Researcher: The target is a transcriptional regulator from Actinomycetes: MASARQISGPCQAWPEDGAFIREVLDRIGDKWTVLVVSTLSAGVLRYSDLQASIPGISQRMLTQTLKHLERDGLISRTAYAEVPPRVEYELTDLGRSLLEAVSAMADWAATHHREIAGNRAVSERTGVGRGRASAGAARE

The starting antibody Fv, numbered sequentially along each chain, is: VH: EVQLLESGGGLVQPGGSLRLSCAASGFTFSEFIMHWVRQAPGKGLEWVSSILNAGTRSYYNYKVKGRFTISRDNSKNTLYLQMNSLRAEDTAVYYCARADFIYLDIWGQGTMVTVSS VL: DIQMTQSPSSVSASVGDRVTITCRASQGIYKLLAWYQQKPGKAPKLLIYAASRLQSGVPSRFSGSGSGTDFTLTISSLQPEDFATYYCQQVFKRPGTFGQGTRLEIK

Computed backbone of the complex, before any changes:
Amino acid sequence: MASARQISGPCQAWPEDGAFIREVLDRIGDKWTVLVVSTLSAGVLRYSDLQASIPGISQRMLTQTLKHLERDGLISRTAYAEVPPRVEYELTDLGRSLLEAVSAMADWAATHHREIAGNRAVSERTGVGRGRASAGAARE
Amino acid sequence: EVQLLESGGGLVQPGGSLRLSCAASGFTFSEFIMHWVRQAPGKGLEWVSSILNAGTRSYYNYKVKGRFTISRDNSKNTLYLQMNSLRAEDTAVYYCARADFIYLDIWGQGTMVTVSS
Amino acid sequence: DIQMTQSPSSVSASVGDRVTITCRASQGIYKLLAWYQQKPGKAPKLLIYAASRLQSGVPSRFSGSGSGTDFTLTISSLQPEDFATYYCQQVFKRPGTFGQGTRLEIK
């Protein structure tokens, strides 16, 4: 029913801000961003604490992620004049408000991960998803 | 099944020390941030301390900072709370709790600490 | 610290009743709020997280709502096992403070 397709997405509700909203969504949808924000929910951390707490994150990815989060006002960085210098990171109030969204995404993933894994196994056996065998594969 | 079991509570005089333990089973302990929460008799719940999954960083309630030390041994699936310079107001049941993200989804049965002369 | 104030302090109700418990935060916490059930002599049990999301294994008669500073826990039709003390907790800022509790008693 065509009338059921309402404009409800944030880009459509604020069309003049749509490109900016999409950029924000790209940032918060990144897995390294989610993991860094989640880890900082525990409290104030140093760079080495973050790297130790996030398996598989490279120094390049952690540095890039922290830079983007700081630019967007989701974390604050404090440098203390010590020898050697001590640098700490923590979530801002805005960054803490993102924890609600992180929780919702994690819940969805935890609820559906088996179905998704099953769908991927089917796709890999049939070649569906690259656009070349979808009709034929669906019959098998 | 997922379980947390505290031990080490008891009666101690003011200024004394106790070490609480929390044995974890049924889940990958090293993947979870762990907490201590206490409840004075007839009172509500109060957060005490938390420790990162790798044990590299710990956080404390202002009321216990400098007197209590949270630690964990991931090879033994055990959480600890070393309590020093105990005061009467520390009298409570002490619970260990697992954080699923930021929410405390699994709690132990608690162990009672009584600080009294 | 963010203060969490629950009301009422106690409620007397009968099996089958609809009960509503409220929790107010001293500042906005978005939806970063949990509800716990605690029976005498037992540990708290997580019921609801993110203000409105049901923890696995919790009966659907429990529901939560609210955002900002004002939150509610509702039990749509009380069962005998629901008589307990209920706590809210904000998880927006450390320390994650709890409300003082609401005791739900059998009438």

Modeller: All structures and binding changes here are computed predictions, not measurements.

Researcher: Does the first round, VH A99S with VL R94Q, make binding stronger or weaker?

Modeller: Neither; predicted binding is about equal, so the starting design remains the reference. VH 99 makes no steady target contact either way. VL Q94 keeps arginine's hydrogen bond to the target's A42 backbone and adds packing there, while VH N53 gains hydrogen bonds to target S53, without evident benefit.

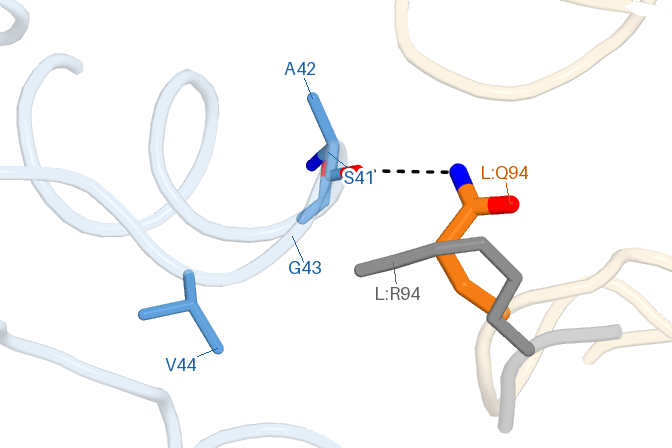
VL R94Q near target A42 and G43, with the old side chain gray, the new one orange and target residues blue. Dashes in these pictures mark polar contacts in a single prediction; the text follows the consensus of the predictions, so the two can differ.

Researcher: Would dropping VH R57K mean missing a better binder?

Modeller: No, it is predicted to bind about the same. Lysine still rests against target L45, losing arginine's salt bridges to D49 and E88 but also its proximity to positively charged R46. Those effects may cancel.

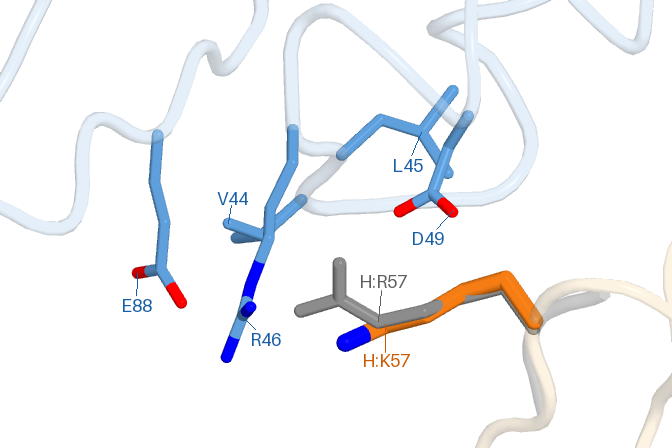
VH R57K beside target L45, R46, D49 and E88.

Researcher: Should I expect VL Y30N/Y49F to leave binding intact, or change it?

Modeller: Expect it to become far worse. In the reference, VL Y30 lies against target S97, and VL Y49 hydrogen-bonds to target D107. Asparagine offers less packing surface and phenylalanine lacks the hydroxyl. Either could matter, but the variant has no reliable pose.

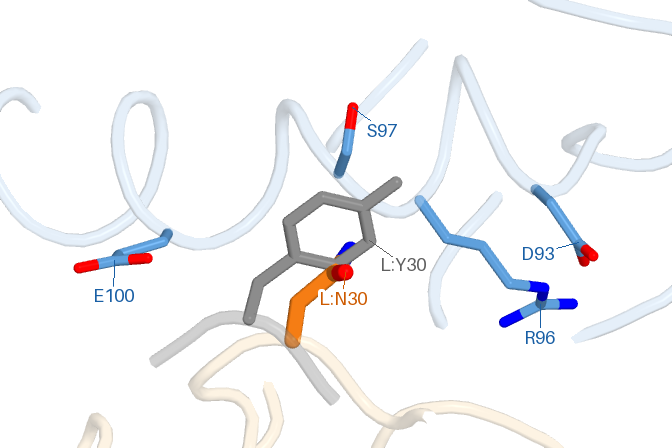
VL Y30N near target R96 and S97.

Researcher: Stronger or weaker with VH F101G and VL F92K?

Modeller: Far weaker, by prediction. VH F101 normally sits among target S38, L99, V102 and S103, and VL F92 against target D93 and R96. Removing both rings plausibly strips away important packing, though the complex becomes too uncertain to apportion blame.

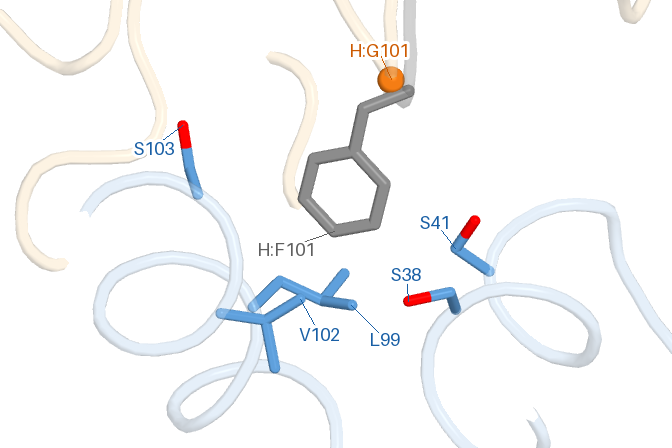
VH F101G laid onto the reference pose, near target S38, L99 and V102.

Researcher: Would I miss an improvement by skipping VH F101Y?

Modeller: No, predicted binding declines, and the antibody's placement becomes uncertain. Tyrosine adds a hydroxyl to the ring that meets target L99 and V102. That largely nonpolar patch may lack room or a hydrogen-bond partner for it.

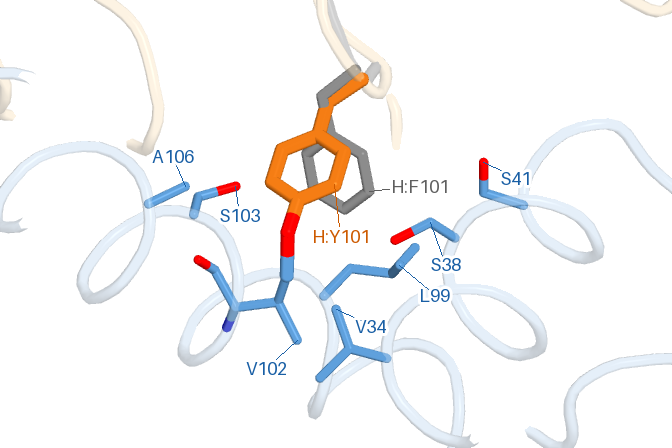
VH F101Y among target S38, L99, V102 and S103.

Researcher: Does VL K31R change binding?

Modeller: It leaves predicted binding intact. Lysine contacts target E100 and hydrogen-bonds to it through its own backbone. Arginine keeps the packing and trades that bond for a salt bridge, apparently an even exchange.

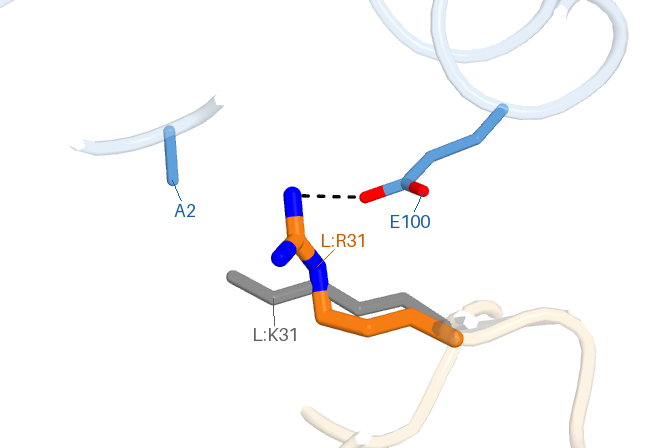
VL K31R beside target E100.

Researcher: Which word fits VH F101L, stronger or weaker?

Modeller: Stronger, in the prediction, and it becomes the reference. Leucine touches the same target residues: S38, L99, V102 and S103. Elsewhere, VH I33 reaches target A42, and VH L52 and N53 reach target S53. A smaller hydrophobic side chain may let the antibody settle more closely.

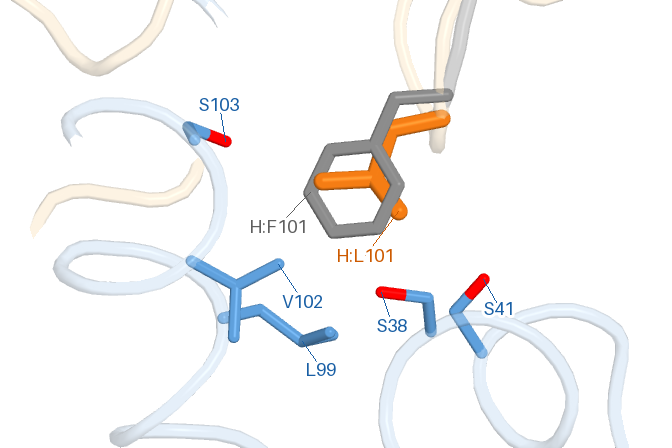
VH F101L among target S38, L99, V102 and S103.

Researcher: I'm tempted to drop VH Y103Q. Would I lose a better binder?

Modeller: No, modelled binding is about the same, so tyrosine stays. Both side chains only graze target S103. VL Y49 gains contact with that serine, while VH L52 loses contact with target S53.

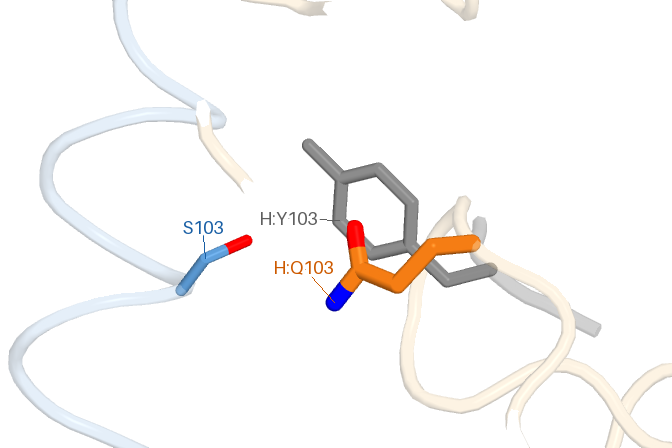
VH Y103Q near target S103.

Researcher: Should VH N53R with VL R94K alter binding?

Modeller: Yes, it is predicted to be far worse, with no dependable pose. The reference has hydrogen bonds from VH N53 to target S53 and from VL R94 to the target's A42 backbone. The bulkier arginine might crowd the first site, or lysine might miss the second; this round cannot separate them.

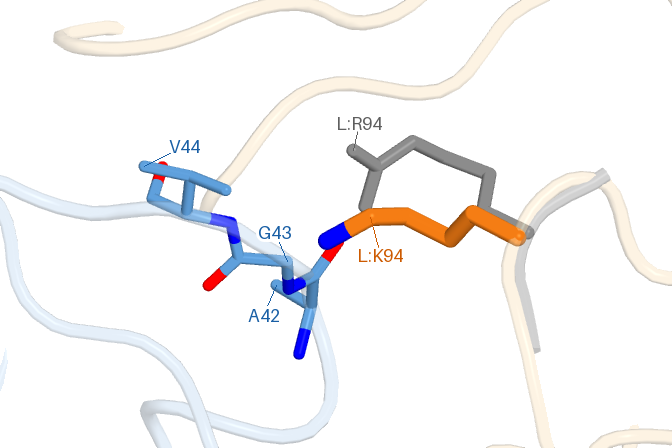
VL R94K laid onto the reference pose, near target A42, G43 and V44.

Researcher: Is VH R57L with VL Y49T stronger or weaker?

Modeller: Far weaker, as modelled. Leucine touches target L45 and D49 but loses the salt bridges and a hydrogen bond to the V44 backbone. Threonine abandons target D107, and VH I33 and L52 lose packing too. Since VH R57K tolerates losing those salt bridges, I suspect the missing tyrosine, though it is not isolated.

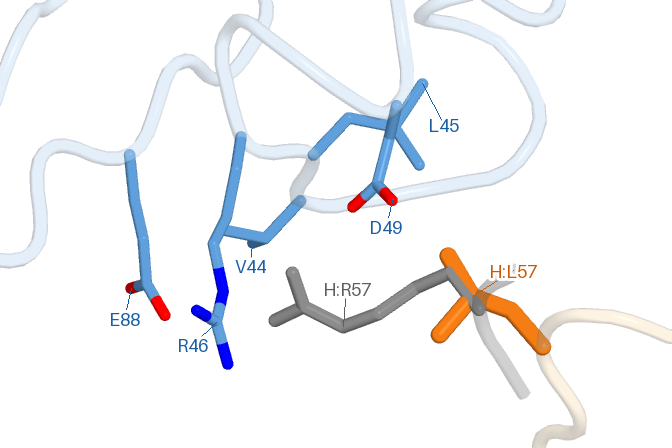
VH R57L beside target V44, L45, D49 and E88.

Researcher: Would discarding VH Y59L with VL K31R cost me an improvement?

Modeller: No, computed binding falls sharply. VH Y59 covers target A42, G43 and V44 and hydrogen-bonds to the V44 backbone; leucine reaches only A42, and several nearby contacts disappear. VL R31 again pairs with target E100. That mutation is neutral alone on the earlier reference, so losing the tyrosine is the likelier cause.

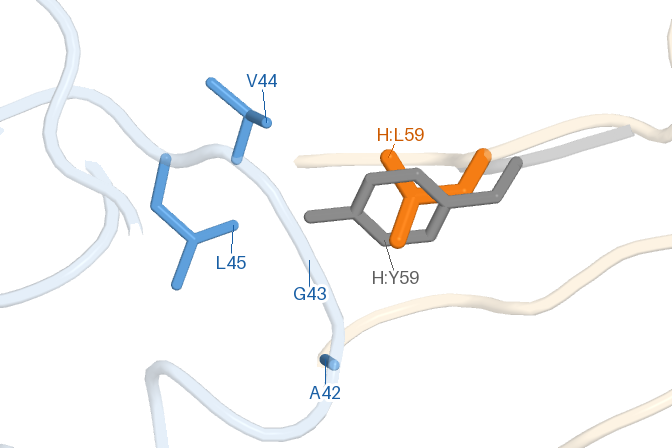
VH Y59L beside target A42, G43 and V44.

Researcher: Does VH L52R leave binding as it is?

Modeller: No, the prediction is far worse, and the antibody has no convincing placement. Leucine nestles against target L45, D49 and S53. A long, charged arginine probably fits that space poorly, despite the nearby aspartate.

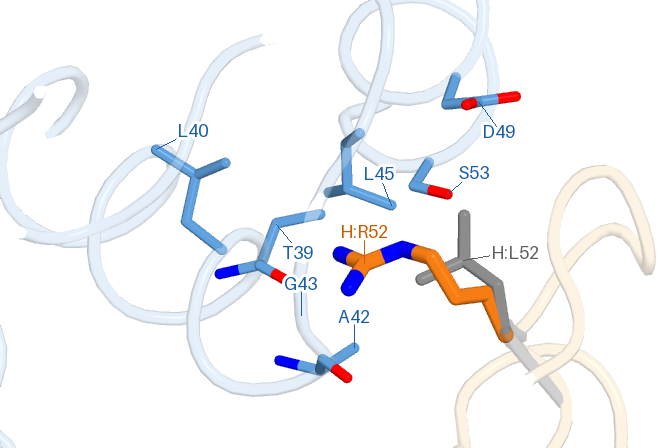
VH L52R laid onto the reference pose, near target L45, D49 and S53.

Researcher: Stronger or weaker for VH I33N with VL R94Q?

Modeller: Predicted binding is stronger, and both mutations join the reference. VH N33 only brushes target A42, where isoleucine packs, and VL Q94 preserves the hydrogen bond to that residue's backbone. These contacts don't explain the gain, and neither mutation is isolated.

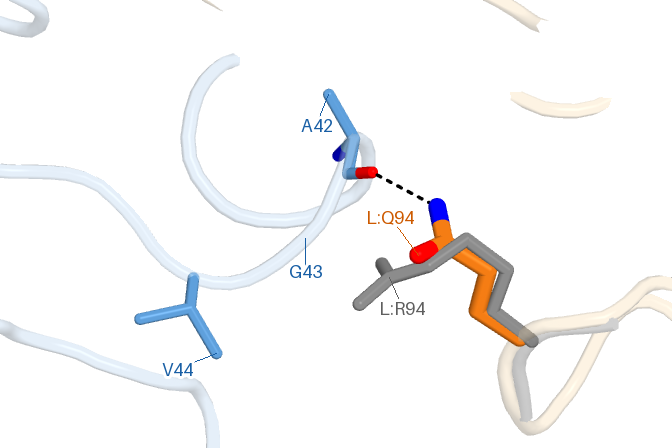
VL R94Q near target A42, G43 and V44.

Researcher: If I drop VH R57K/Y103K, do I miss a better binder?

Modeller: Yes, keep it; predicted binding improves, making this the reference. VH K103 replaces a glancing contact at target S103 with a salt bridge to D107. VH K57 still touches target L45, shedding the bonds to V44 and E88 and the proximity to R46. Because R57K alone is neutral on the starting design, the new salt bridge is the likelier contributor.

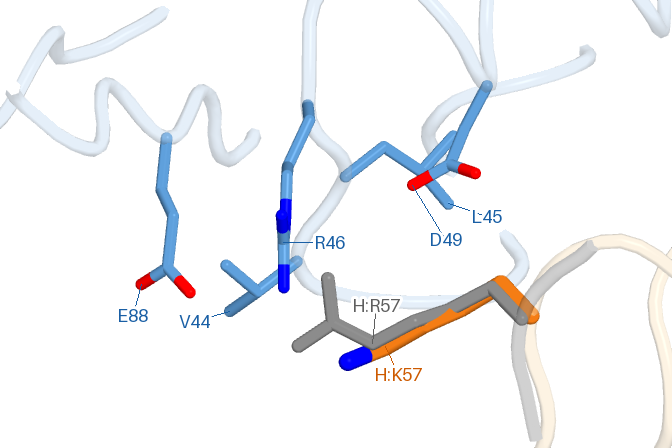
VH R57K beside target V44, L45, R46 and E88.

Researcher: Should I expect VH A54L/K57N to preserve binding or change it?

Modeller: Expect a change for the worse. Leucine shifts the packing from target A52 and S53 to S53 and P55, and asparagine adds a hydrogen bond to target D49. However, VH N53 loses its packing and hydrogen bonds with target S53, which may outweigh those additions.

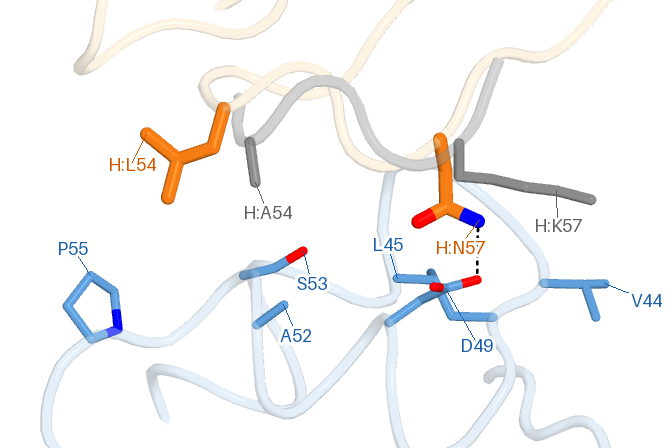
VH A54L/K57N near target D49, A52, S53 and P55.

Researcher: Which design is best overall?

Modeller: The one carrying VH I33N/R57K/F101L/Y103K and VL R94Q. It has a confidently modelled interface and is predicted to bind far better than the start: VH: EVQLLESGGGLVQPGGSLRLSCAASGFTFSEFNMHWVRQAPGKGLEWVSSILNAGTKSYYNYKVKGRFTISRDNSKNTLYLQMNSLRAEDTAVYYCARADLIKLDIWGQGTMVTVSS VL: DIQMTQSPSSVSASVGDRVTITCRASQGIYKLLAWYQQKPGKAPKLLIYAASRLQSGVPSRFSGSGSGTDFTLTISSLQPEDFATYYCQQVFKQPGTFGQGTRLEIK

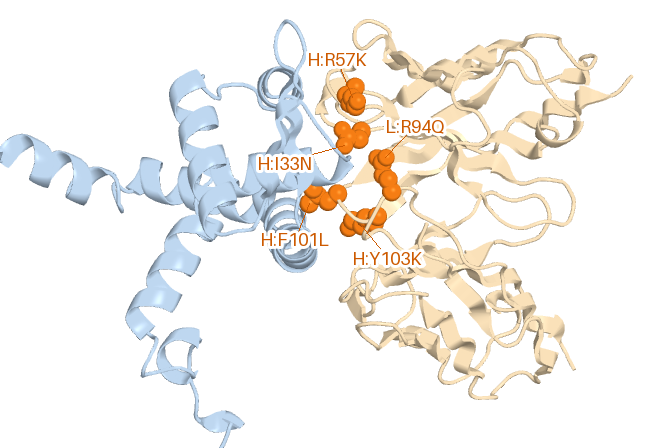
The whole final complex, with the target pale blue, the binder pale orange and mutated side chains as orange spheres.

Researcher: What does this target want from a binder?

Modeller: The predictions favor a compact hydrophobic residue at VH 101 against target L99 and V102, with leucine ahead of phenylalanine and tyrosine behind both. Around the target's G43 to L45 loop, they favor VH L52 for packing and VH Y59 for packing and a backbone hydrogen bond, with VH N53 bonding to target S53 nearby.

Target D107 appears to suit VH K103 and VL Y49, while VL Y30 and F92 cover the target helix around D93 to S97. Those preferences, like that for VH N33 with VL Q94, rest on paired mutations and are less certain. Either lysine or arginine serves at VH 57 and VL 31.

The predictions argue against arginine at VH 52, stripping out the well-packed tyrosines, and adding contacts at the expense of existing hydrogen bonds.